Antibody Fv mutations against a NUDIX domain-containing protein

The chemical problem at this site is one of mixed charge. The target, a NUDIX domain-containing protein from Actinomycetes, presents acidic and basic side chains across helix, strands and loops, and any binder that covers them must pay for displacing their water. Nothing here is measured in a lab: structures and outcomes alike are computed predictions.

Target sequence: MSTPRIREAARAIVLDETDRVLLLRYDEGDGVFWATPGGALDPGEDHLAAARRELAEELGVIDVELGPKVATRSKEHLIQGKITQQIESYFICARKARELFGGGSSPQARS

Starting Fv: VH: QVQLVQSGAEVKKPGASVKVSCKASGYSFTRHMIHWVRQAPGQGLEWMGYIIPKVSYPKYNEKFKGKATMTSDTSASTAYMELSSLRSDDTAVYYCARPKRGATSFPYWGQGTTVTVSS VL: DIVMTQSPSTLSASVGDRVTITCKASQSIGNYLAWYQQKPGKAPKLLISDTGLLQSGVPSRFSGSGSGTEFTLTISSLQPDDFATYFCQQDYDSPRTFGQGTKLEIK

Modelled complex:
């Protein structure tokens, strides 16, 4: 029984004033998908460091407090006869989208 | 398609500075980090650090702190790396590179900029 | 820093040969290893990420395997276009580090 490849990711849950979840549109050559802000851990990062870096990289948000991990998601893909498992950890952002962006140009909340 | 186009070759004397540019196209510049990698003659590749253009935040390999300064100009979709107090052992090809979103390896590379430091 | 040691430094082979290049890490890096191909005067080209995930557009004769500290790149049937220098790279810990390279030459 072979051990699957594992890639870890961290994501942030940012809510608007009506508790709808912020999603971003990703277009990375393999198609378009919508997901919470986040991505794979960089070398040497823990999950919180990764989530903060992704908020800075994707949204230009720094110095945000992230709460405890609230969810984990595991996805498996069969590639060239080998299973690749991506483990995503989700952290609540302590501040609402309006607080982070000033209400002017916030990304679209999830319907 | 993603393209990274770098400035041309430079010949410098010891003690001088050089600023290498990396102009991006084919994607939203502020949504991705730009990394810098060098290759000295007869040596392998060395990761130097990155810039996060959206917040103008660099991270350096400790080896290159004080030597390299990484910046970006979002209005020009261009990343820069300045090398100060050049020495002969700074002679190398310098590459900019970009990871794929959600990944840590580099599918996208600039063509490289040769910097030659000689007296 | 994690030291990546490649072997051999130079490999002479003929078209049609099966070749294997080895990369050894100074500590466990899980499966966080990539392989690049570089031809003279050109930027590196990413071939394989995550030990064995073949990149889009890379011929299926390339494969990668290994785990922990020891990894291999295999070309099942060498083609003229494959004569180049090959680098491994770990992306487990900062700073990212590369092997010293393996030059694959025509015999």
């Amino acid at each position: 029984m072979s051990t699957p490849r594992i890639r870890e990711a961290a994501r942030a849950i940012v809510l608007d004033e009506t508790d709808r979840v912020l999603l971003l549109r990703y277009d990375e050559g393999d198609g378009v998908f919508w997901a919470t802000p986040g991505g794979a851990l960089d070398p040497g990062e823990d999950h919180l460091a990764a989530a903060r870096r992704e908020l800075a990289e994707e949204l230009g948000v720094i110095d945000v407090e992230l709460g405890p991990k609230v969810a984990t998601r595991s996805k498996e893909h069969l590639i060239q006869g080998k299973i690749t498992q991506q483990i995503e950890s989700y952290f609540i952002c302590a501040r609402k989208a309006r607080e982070l962006f000033g209400g002017g140009s916030s990304p679209q909340a999830r319907s | 398609q993603v393209q990274l186009v770098q400035s041309g070759a430079e010949v410098k004397k010891p003690g001088a500075s050089v600023k290498v540019s990396c102009k991006a196209s084919g994607y939203s510049f502020t949504r991705h980090m730009i990394h810098w990698v060098r290759q000295a003659p007869g040596q392998g590749l060395e990761w130097m650090g990155y810039i996060i253009p959206k917040v103008s935040y660099p991270k350096y390999n400790e080896k290159f702190k004080g030597k390299a300064t990484m910046t970006s100009d979002t209005s020009a979709s261009t990343a820069y790396m300045e090398l100060s107090s050049l020495r002969s052992d700074d002679t190398a090809v310098y590459y900019c590179a970009r990871p794929k979103r959600g990944a840590t390896s580099f599918p996208y590379w600039g063509q490289g900029t040769t910097v030659t430091v000689s007296s | 820093d994690i030291v990546m040691t490649q072997s051999p430094s130079t490999l002479s082979a003929s078209v049609g040969d099966r070749v294997t290049i080895t990369c050894k890490a100074s500590q466990s890096i899980g499966n966080y290893l990539a392989w690049y191909q570089q031809k003279p005067g050109k930027a590196p080209k990413l071939l394989i990420s995550d030990t064995g995930l073949l990149q889009s557009g890379v011929p299926s004769r390339f494969s990668g395997s290994g785990s922990g500290t020891e990894f291999t790149l295999t070309i099942s049937s060498l083609q003229p276009d494959d004569f180049a220098t090959y680098f491994c790279q770990q992306d487990y810990d900062s700073p990212r580090t590369f092997g010293q390279g393996t030059k694959l030459e025509i015999k």

Binder residues carry the prefix VH or VL and are numbered sequentially along each chain; unprefixed residues belong to the target. Each mutant is made from and compared with the template, the best design so far. The first template is the starting Fv, which has no reliably predicted position on the target.

1. Problem: Tell me what VL G52→D does to predicted affinity. Solution: It raises it, and the mutant becomes the template. The Fv now has a defined placement, in which this CDR-L2 aspartate forms a salt bridge with target R5 and rests against K82. A carboxylate plausibly suits these basic strand residues, to which glycine offers no side chain.

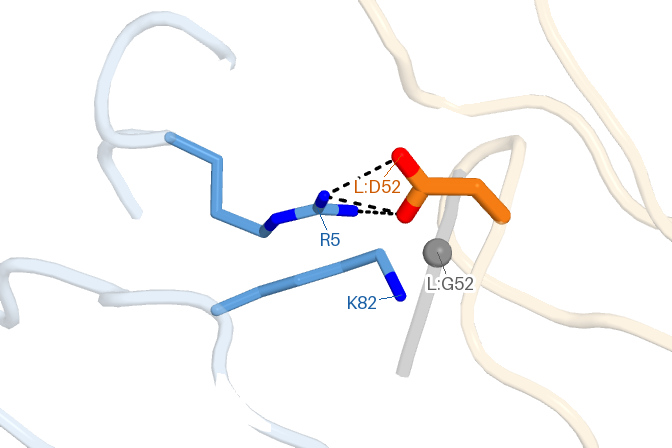
VL G52→D with target R5 and K82; in close-ups the old side chain is gray, the new one orange and target residues blue. These views use one predicted model apiece and draw its polar contacts as dashes; some don't hold up in repeat predictions, and the text doesn't count them.

2. Problem: I only have budget for mutants that improve binding. Does VH Y50→V qualify? Solution: It doesn't; predicted binding falls sharply, and the template stays. The CDR-H2 tyrosine only grazes target D42 and R53, yet with valine the complex can no longer be placed reliably. Such light contacts hardly explain the loss, so the ring may help shape the antibody's binding surface.

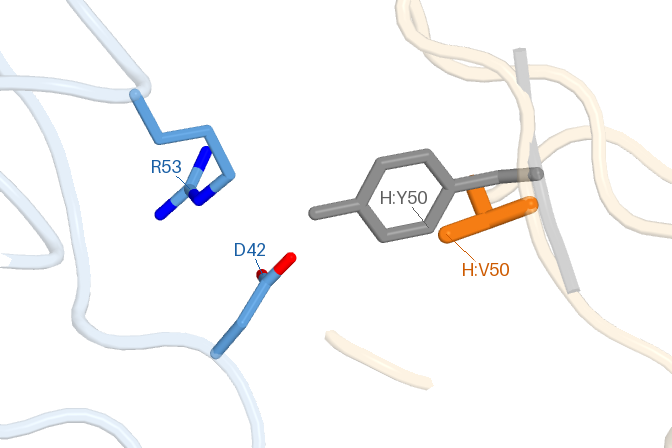
VH Y50→V, laid onto the template's pose, with target D42 and R53.

3. Problem: How would you characterise the impact of VH M33→R on the bound state? Solution: The modelled bound state is stabilised, and the mutation joins the template. The CDR-H1 methionine lies against R53 and E57 of the target helix. Arginine keeps that packing and adds salt bridges to D42 and E57. These apparently outweigh both the nearby positive charge of R53 and the loss of the contacts that VL N31 and VL Y32 make with target R7.

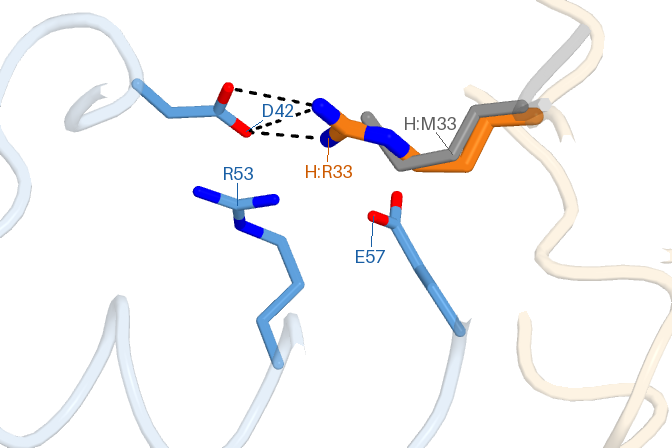
VH M33→R with target D42, R53 and E57.

4. Problem: Is VH Y50→G an upgrade? Solution: No, a predicted downgrade, so tyrosine stays. Glycine gives up the glancing contacts with target D42 and R53, and the mutant falls behind even though VL N31, VL Y32 and VL D50 gain contacts with R7. Both smaller replacements lose, which suggests a structural role for the ring. The contacts do not explain why valine is the more disruptive.

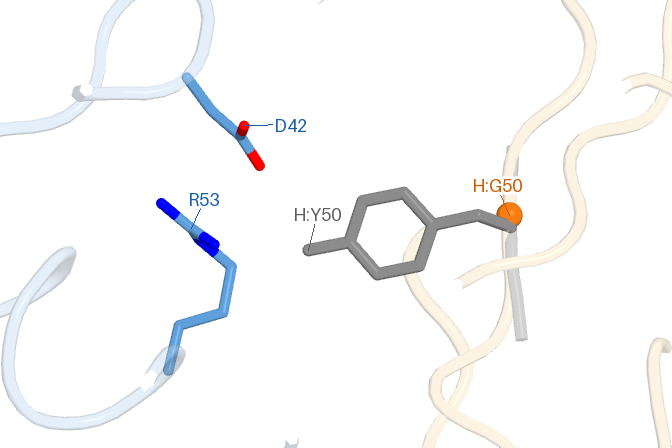
VH Y50→G with target D42 and R53.

5. Problem: Evaluate the effect of VL Y92→F on affinity. Solution: There is no discernible effect on predicted affinity, and the template is kept. With either ring, this CDR-L3 residue makes a backbone-to-backbone hydrogen bond with target G44. That bond does not involve the hydroxyl, which is probably why its removal matters so little.

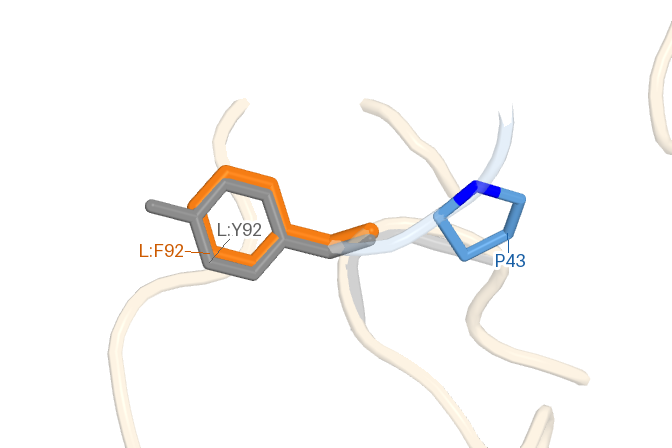
VL Y92→F with target P43.

6. Problem: What is the expected binding outcome of VH R31→P? Solution: Probably diminished binding, so the mutant is set aside. This CDR-H1 position trades a faint contact with target R25 for a faint one with E57, and new VL contacts with R7 do not compensate. Proline restricts the backbone and lacks an amide hydrogen, so the cost may lie in loop shape.

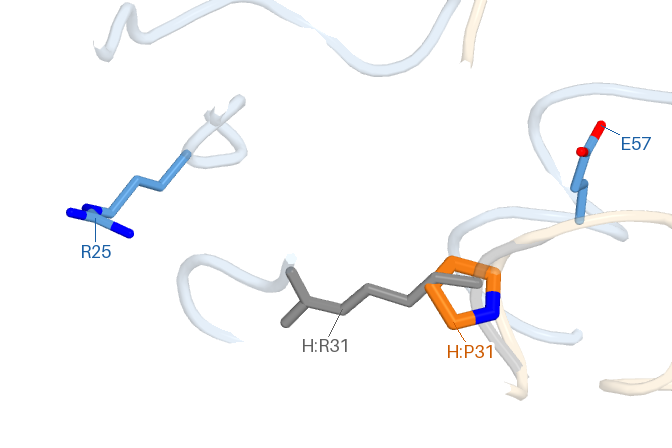
VH R31→P with target R25 and E57.

7. Problem: Tell me what VL R96→A does to predicted affinity. Solution: It lowers it greatly, and arginine stays. The CDR-L3 arginine rests on target P43, whereas alanine holds no lasting contact. A hydrogen bond gained between VL N31 and target R7 does not rescue the mutant. A methyl group is presumably too short to fill the space beside the proline.

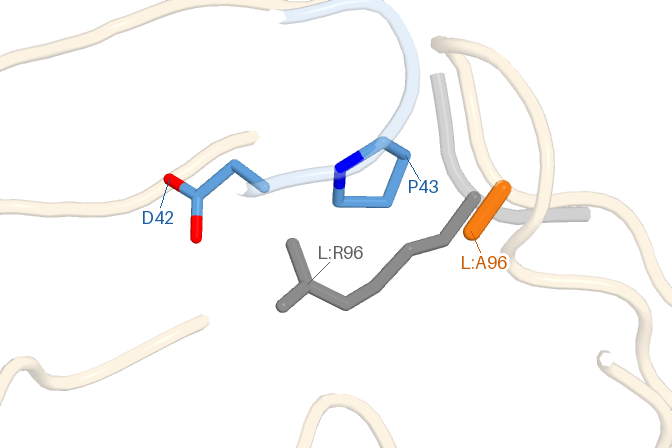
VL R96→A with target D42 and P43.

8. Problem: My budget covers only improved binders. Does VH T104→L qualify? Solution: It doesn't; predicted binding is flat, and the template stands. Threonine and leucine both sit against target P43 from CDR-H3, so the larger hydrophobic side chain seems to add little. VL N31 and VL Y32 regain their contacts with target R7 without evident benefit.

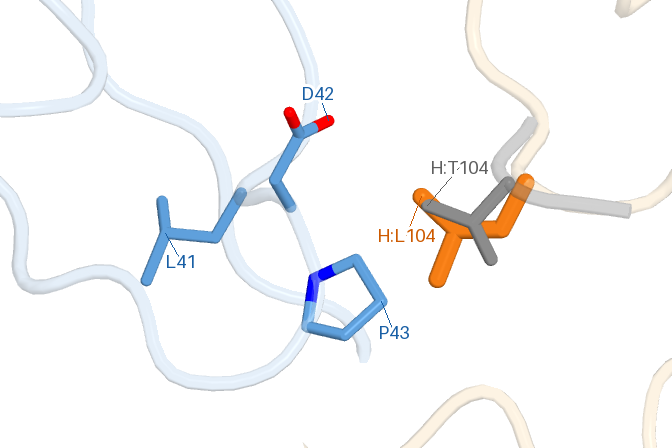
VH T104→L with target L41, D42 and P43.

9. Problem: How does VH K54→T + VH G102→M affect the bound state? Solution: The modelled bound state is destabilised, and neither mutation is kept. In CDR-H2, lysine lies against target L59 and G60, while threonine contacts E57 and G60 and hydrogen-bonds to the E57 backbone. In CDR-H3, glycine just brushes A40, while methionine reaches A9, G39, A40 and Q86. VL D50 also meets target R5. The added contacts do not explain the decline, and neither mutation can be blamed separately.

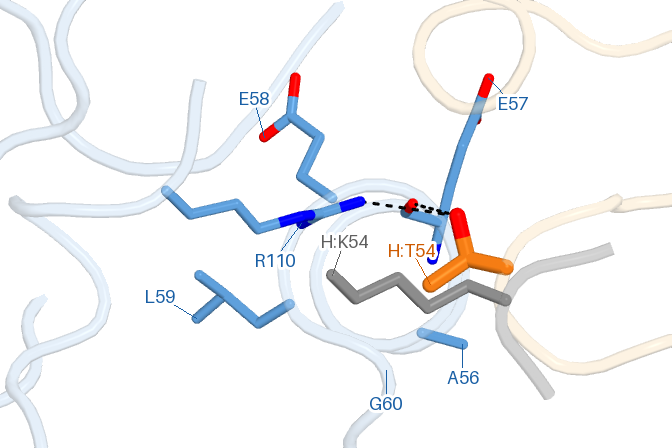
VH K54→T with target A56, E57, E58, L59, G60 and R110.

10. Problem: Is VL D91→E an upgrade? Solution: No, more of a predicted sidegrade, so aspartate stays. Either acid at this CDR-L3 position only skims target P43. With the longer glutamate, VH T104 and VL R96 lose their packing against P43, at no clear overall cost.

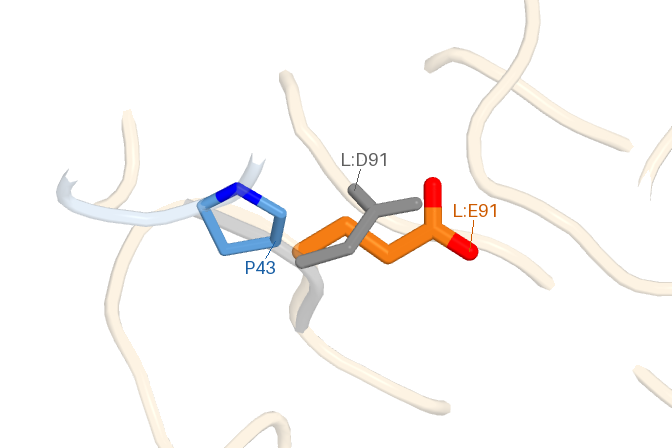
VL D91→E with target P43.

11. Problem: Evaluate the effect of VL R96→M on affinity. Solution: Predicted affinity is about the same, and the template is retained. Methionine rests on target P43 as arginine does. Elsewhere, VL N31 and VL Y32 gain contacts with R7, while VH R33 loses its packing with R53 and VL L53 with R5. Set beside alanine, this suggests that the position needs a long side chain more than a positive charge.

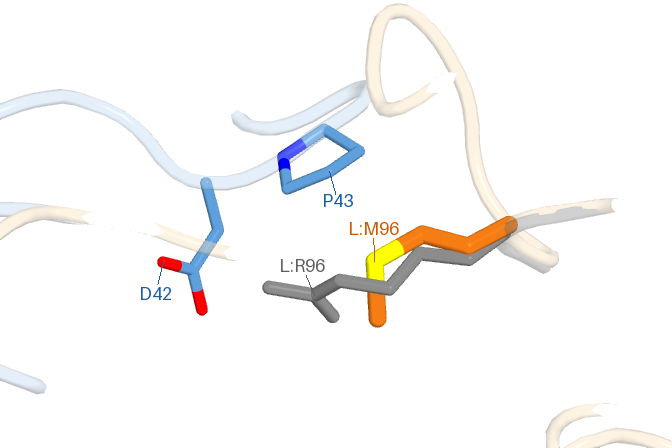
VL R96→M with target D42 and P43.

12. Problem: What is the expected binding outcome of VL S94→Y? Solution: Probably much weaker binding, so serine remains. The CDR-L3 serine lightly touches target P43 and G44, and with tyrosine no dependable arrangement of the complex emerges. There may be too little room for a ring so close to this target loop.

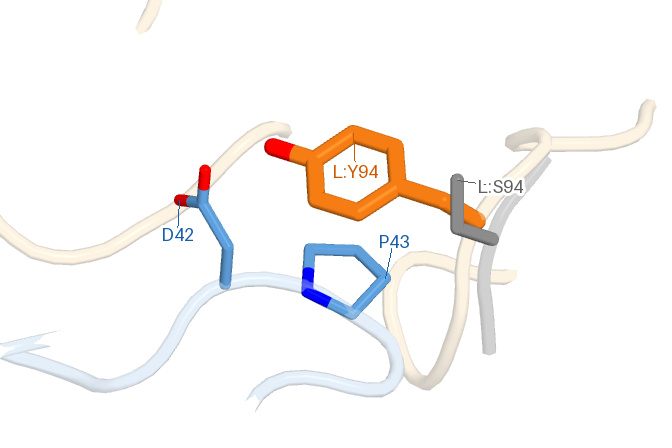
VL S94→Y, laid onto the template's pose, with target D42 and P43.

13. Problem: Tell me what VH T104→L + VL N31→D does to predicted affinity. Solution: It raises it, and both mutations enter the template. Leucine keeps threonine's contact with target P43. In CDR-L1, asparagine only grazes R5, whereas aspartate lies against it, forms salt bridges with R5 and R7, and makes a backbone hydrogen bond to R7. Nearby, VL Y32 meets R7, VL D50 meets R5, and VL D52 gains a salt bridge with K82. Since the leucine alone is neutral in mutant 8, the aspartate probably supplies the gain by complementing the basic strand.

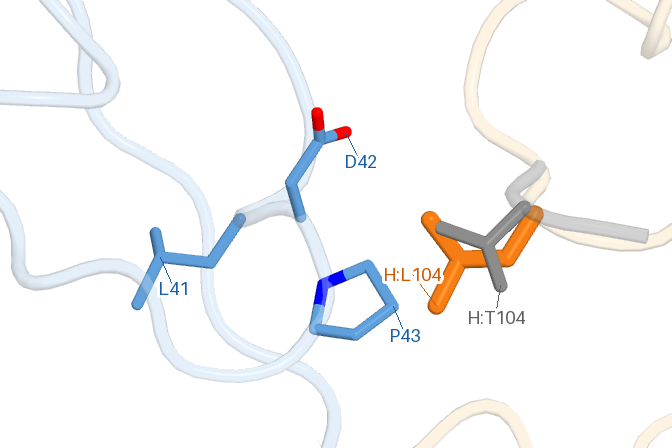
VH T104→L with target L41, D42 and P43.

14. Problem: I can pay only for mutants that improve binding. Does VL D93→P qualify? Solution: It doesn't; predicted binding drops steeply, and the template is unchanged. The CDR-L3 aspartate brushes target P43 and G44, and proline brushes only P43. A new salt bridge from VH R101 to target E54 does not offset the loss. So small a contact change explains little, but proline may distort the loop that holds VL Y92 and VL R96.

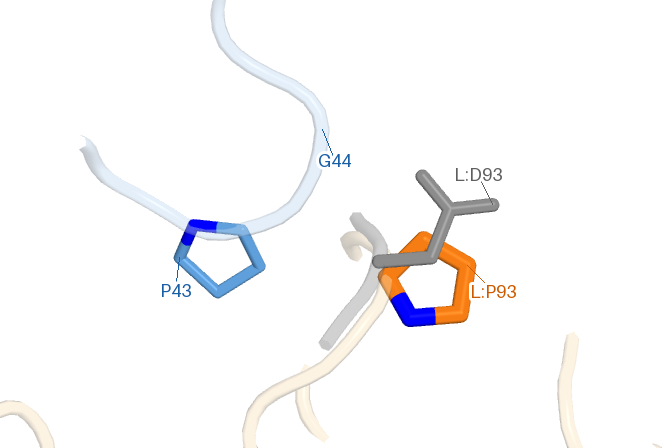
VL D93→P with target P43 and G44.

15. Problem: How would you characterise the impact of VL L53→T on the bound state? Solution: Its predicted stability is essentially unaltered, and leucine stays. The CDR-L2 leucine nestles against target R5, I79 and Q80, which the shorter threonine scarcely reaches. A new backbone hydrogen bond from VL D50 to R5 may make up for the looser fit.

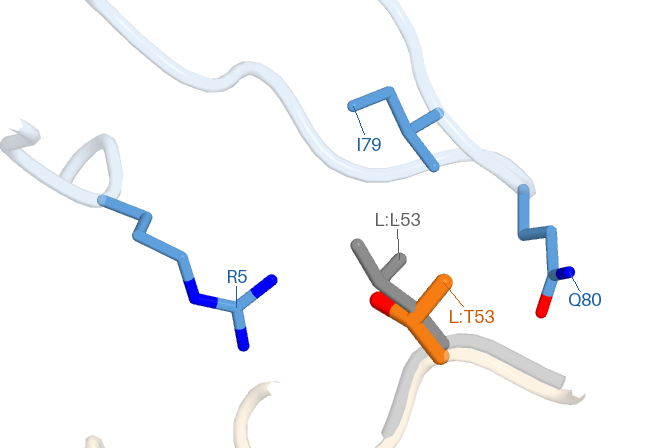
VL L53→T with target R5, I79 and Q80.

16. Problem: Is VH P99→I an upgrade? Solution: Yes, a predicted upgrade, and it joins the template. Neither residue at this CDR-H3 position keeps a stable contact with the target. Elsewhere, VL D50 gains a backbone hydrogen bond to target R5, and VH L104 loses its packing with P43. The benefit is presumably indirect, perhaps because replacing proline lets the loop settle differently.

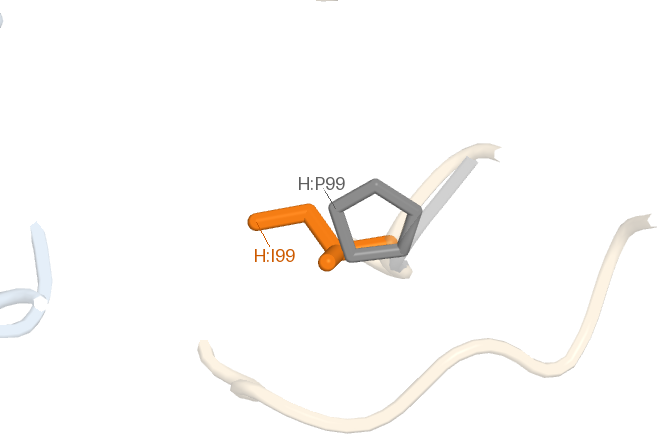
VH P99→I, with no target residue close enough to be drawn.

The best design overall is mutant 16, which carries VH M33→R + VH P99→I + VH T104→L + VL N31→D + VL G52→D. It is predicted to bind far better than the starting Fv, through a confidently modelled interface.

Final Fv: VH: QVQLVQSGAEVKKPGASVKVSCKASGYSFTRHRIHWVRQAPGQGLEWMGYIIPKVSYPKYNEKFKGKATMTSDTSASTAYMELSSLRSDDTAVYYCARIKRGALSFPYWGQGTTVTVSS VL: DIVMTQSPSTLSASVGDRVTITCKASQSIGDYLAWYQQKPGKAPKLLISDTDLLQSGVPSRFSGSGSGTEFTLTISSLQPDDFATYFCQQDYDSPRTFGQGTKLEIK

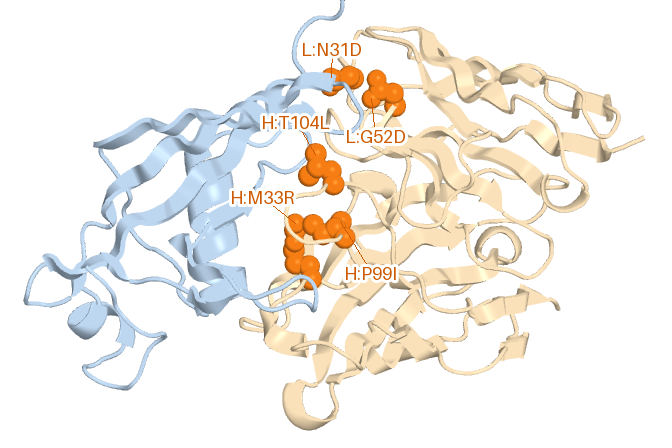
The whole final complex, with the target pale blue, the binder pale orange and side chains that differ from the start as orange spheres.

The predictions favor matching each charged patch of this target with the opposite charge. The basic strand residues R5, R7 and K82 call for acids, supplied by VL D31, VL D50 and VL D52. The acidic residues call for arginines: VH R33 pairs with D42 and E57, while VH R98 and VH R101 pair with E28 in the final model, though neither of those two is tested by mutation.

For packing, the predictions favor a long side chain, arginine or methionine, at VL position 96 against target P43, beside the backbone bond from VL Y92 to G44. VH I52, VH K54 and VH V55 cover the end of the target helix and the following loop. Tyrosine at VH position 50 and isoleucine at VH position 99 are preferred despite little or no direct contact. VL positions 53, 91 and 92 and VH position 104 tolerate the replacements tried.

The predictions advise against small side chains in place of VH Y50 or VL R96, a bulky ring in place of VL S94, proline at VH position 31 or VL position 93, and the combination VH K54→T + VH G102→M.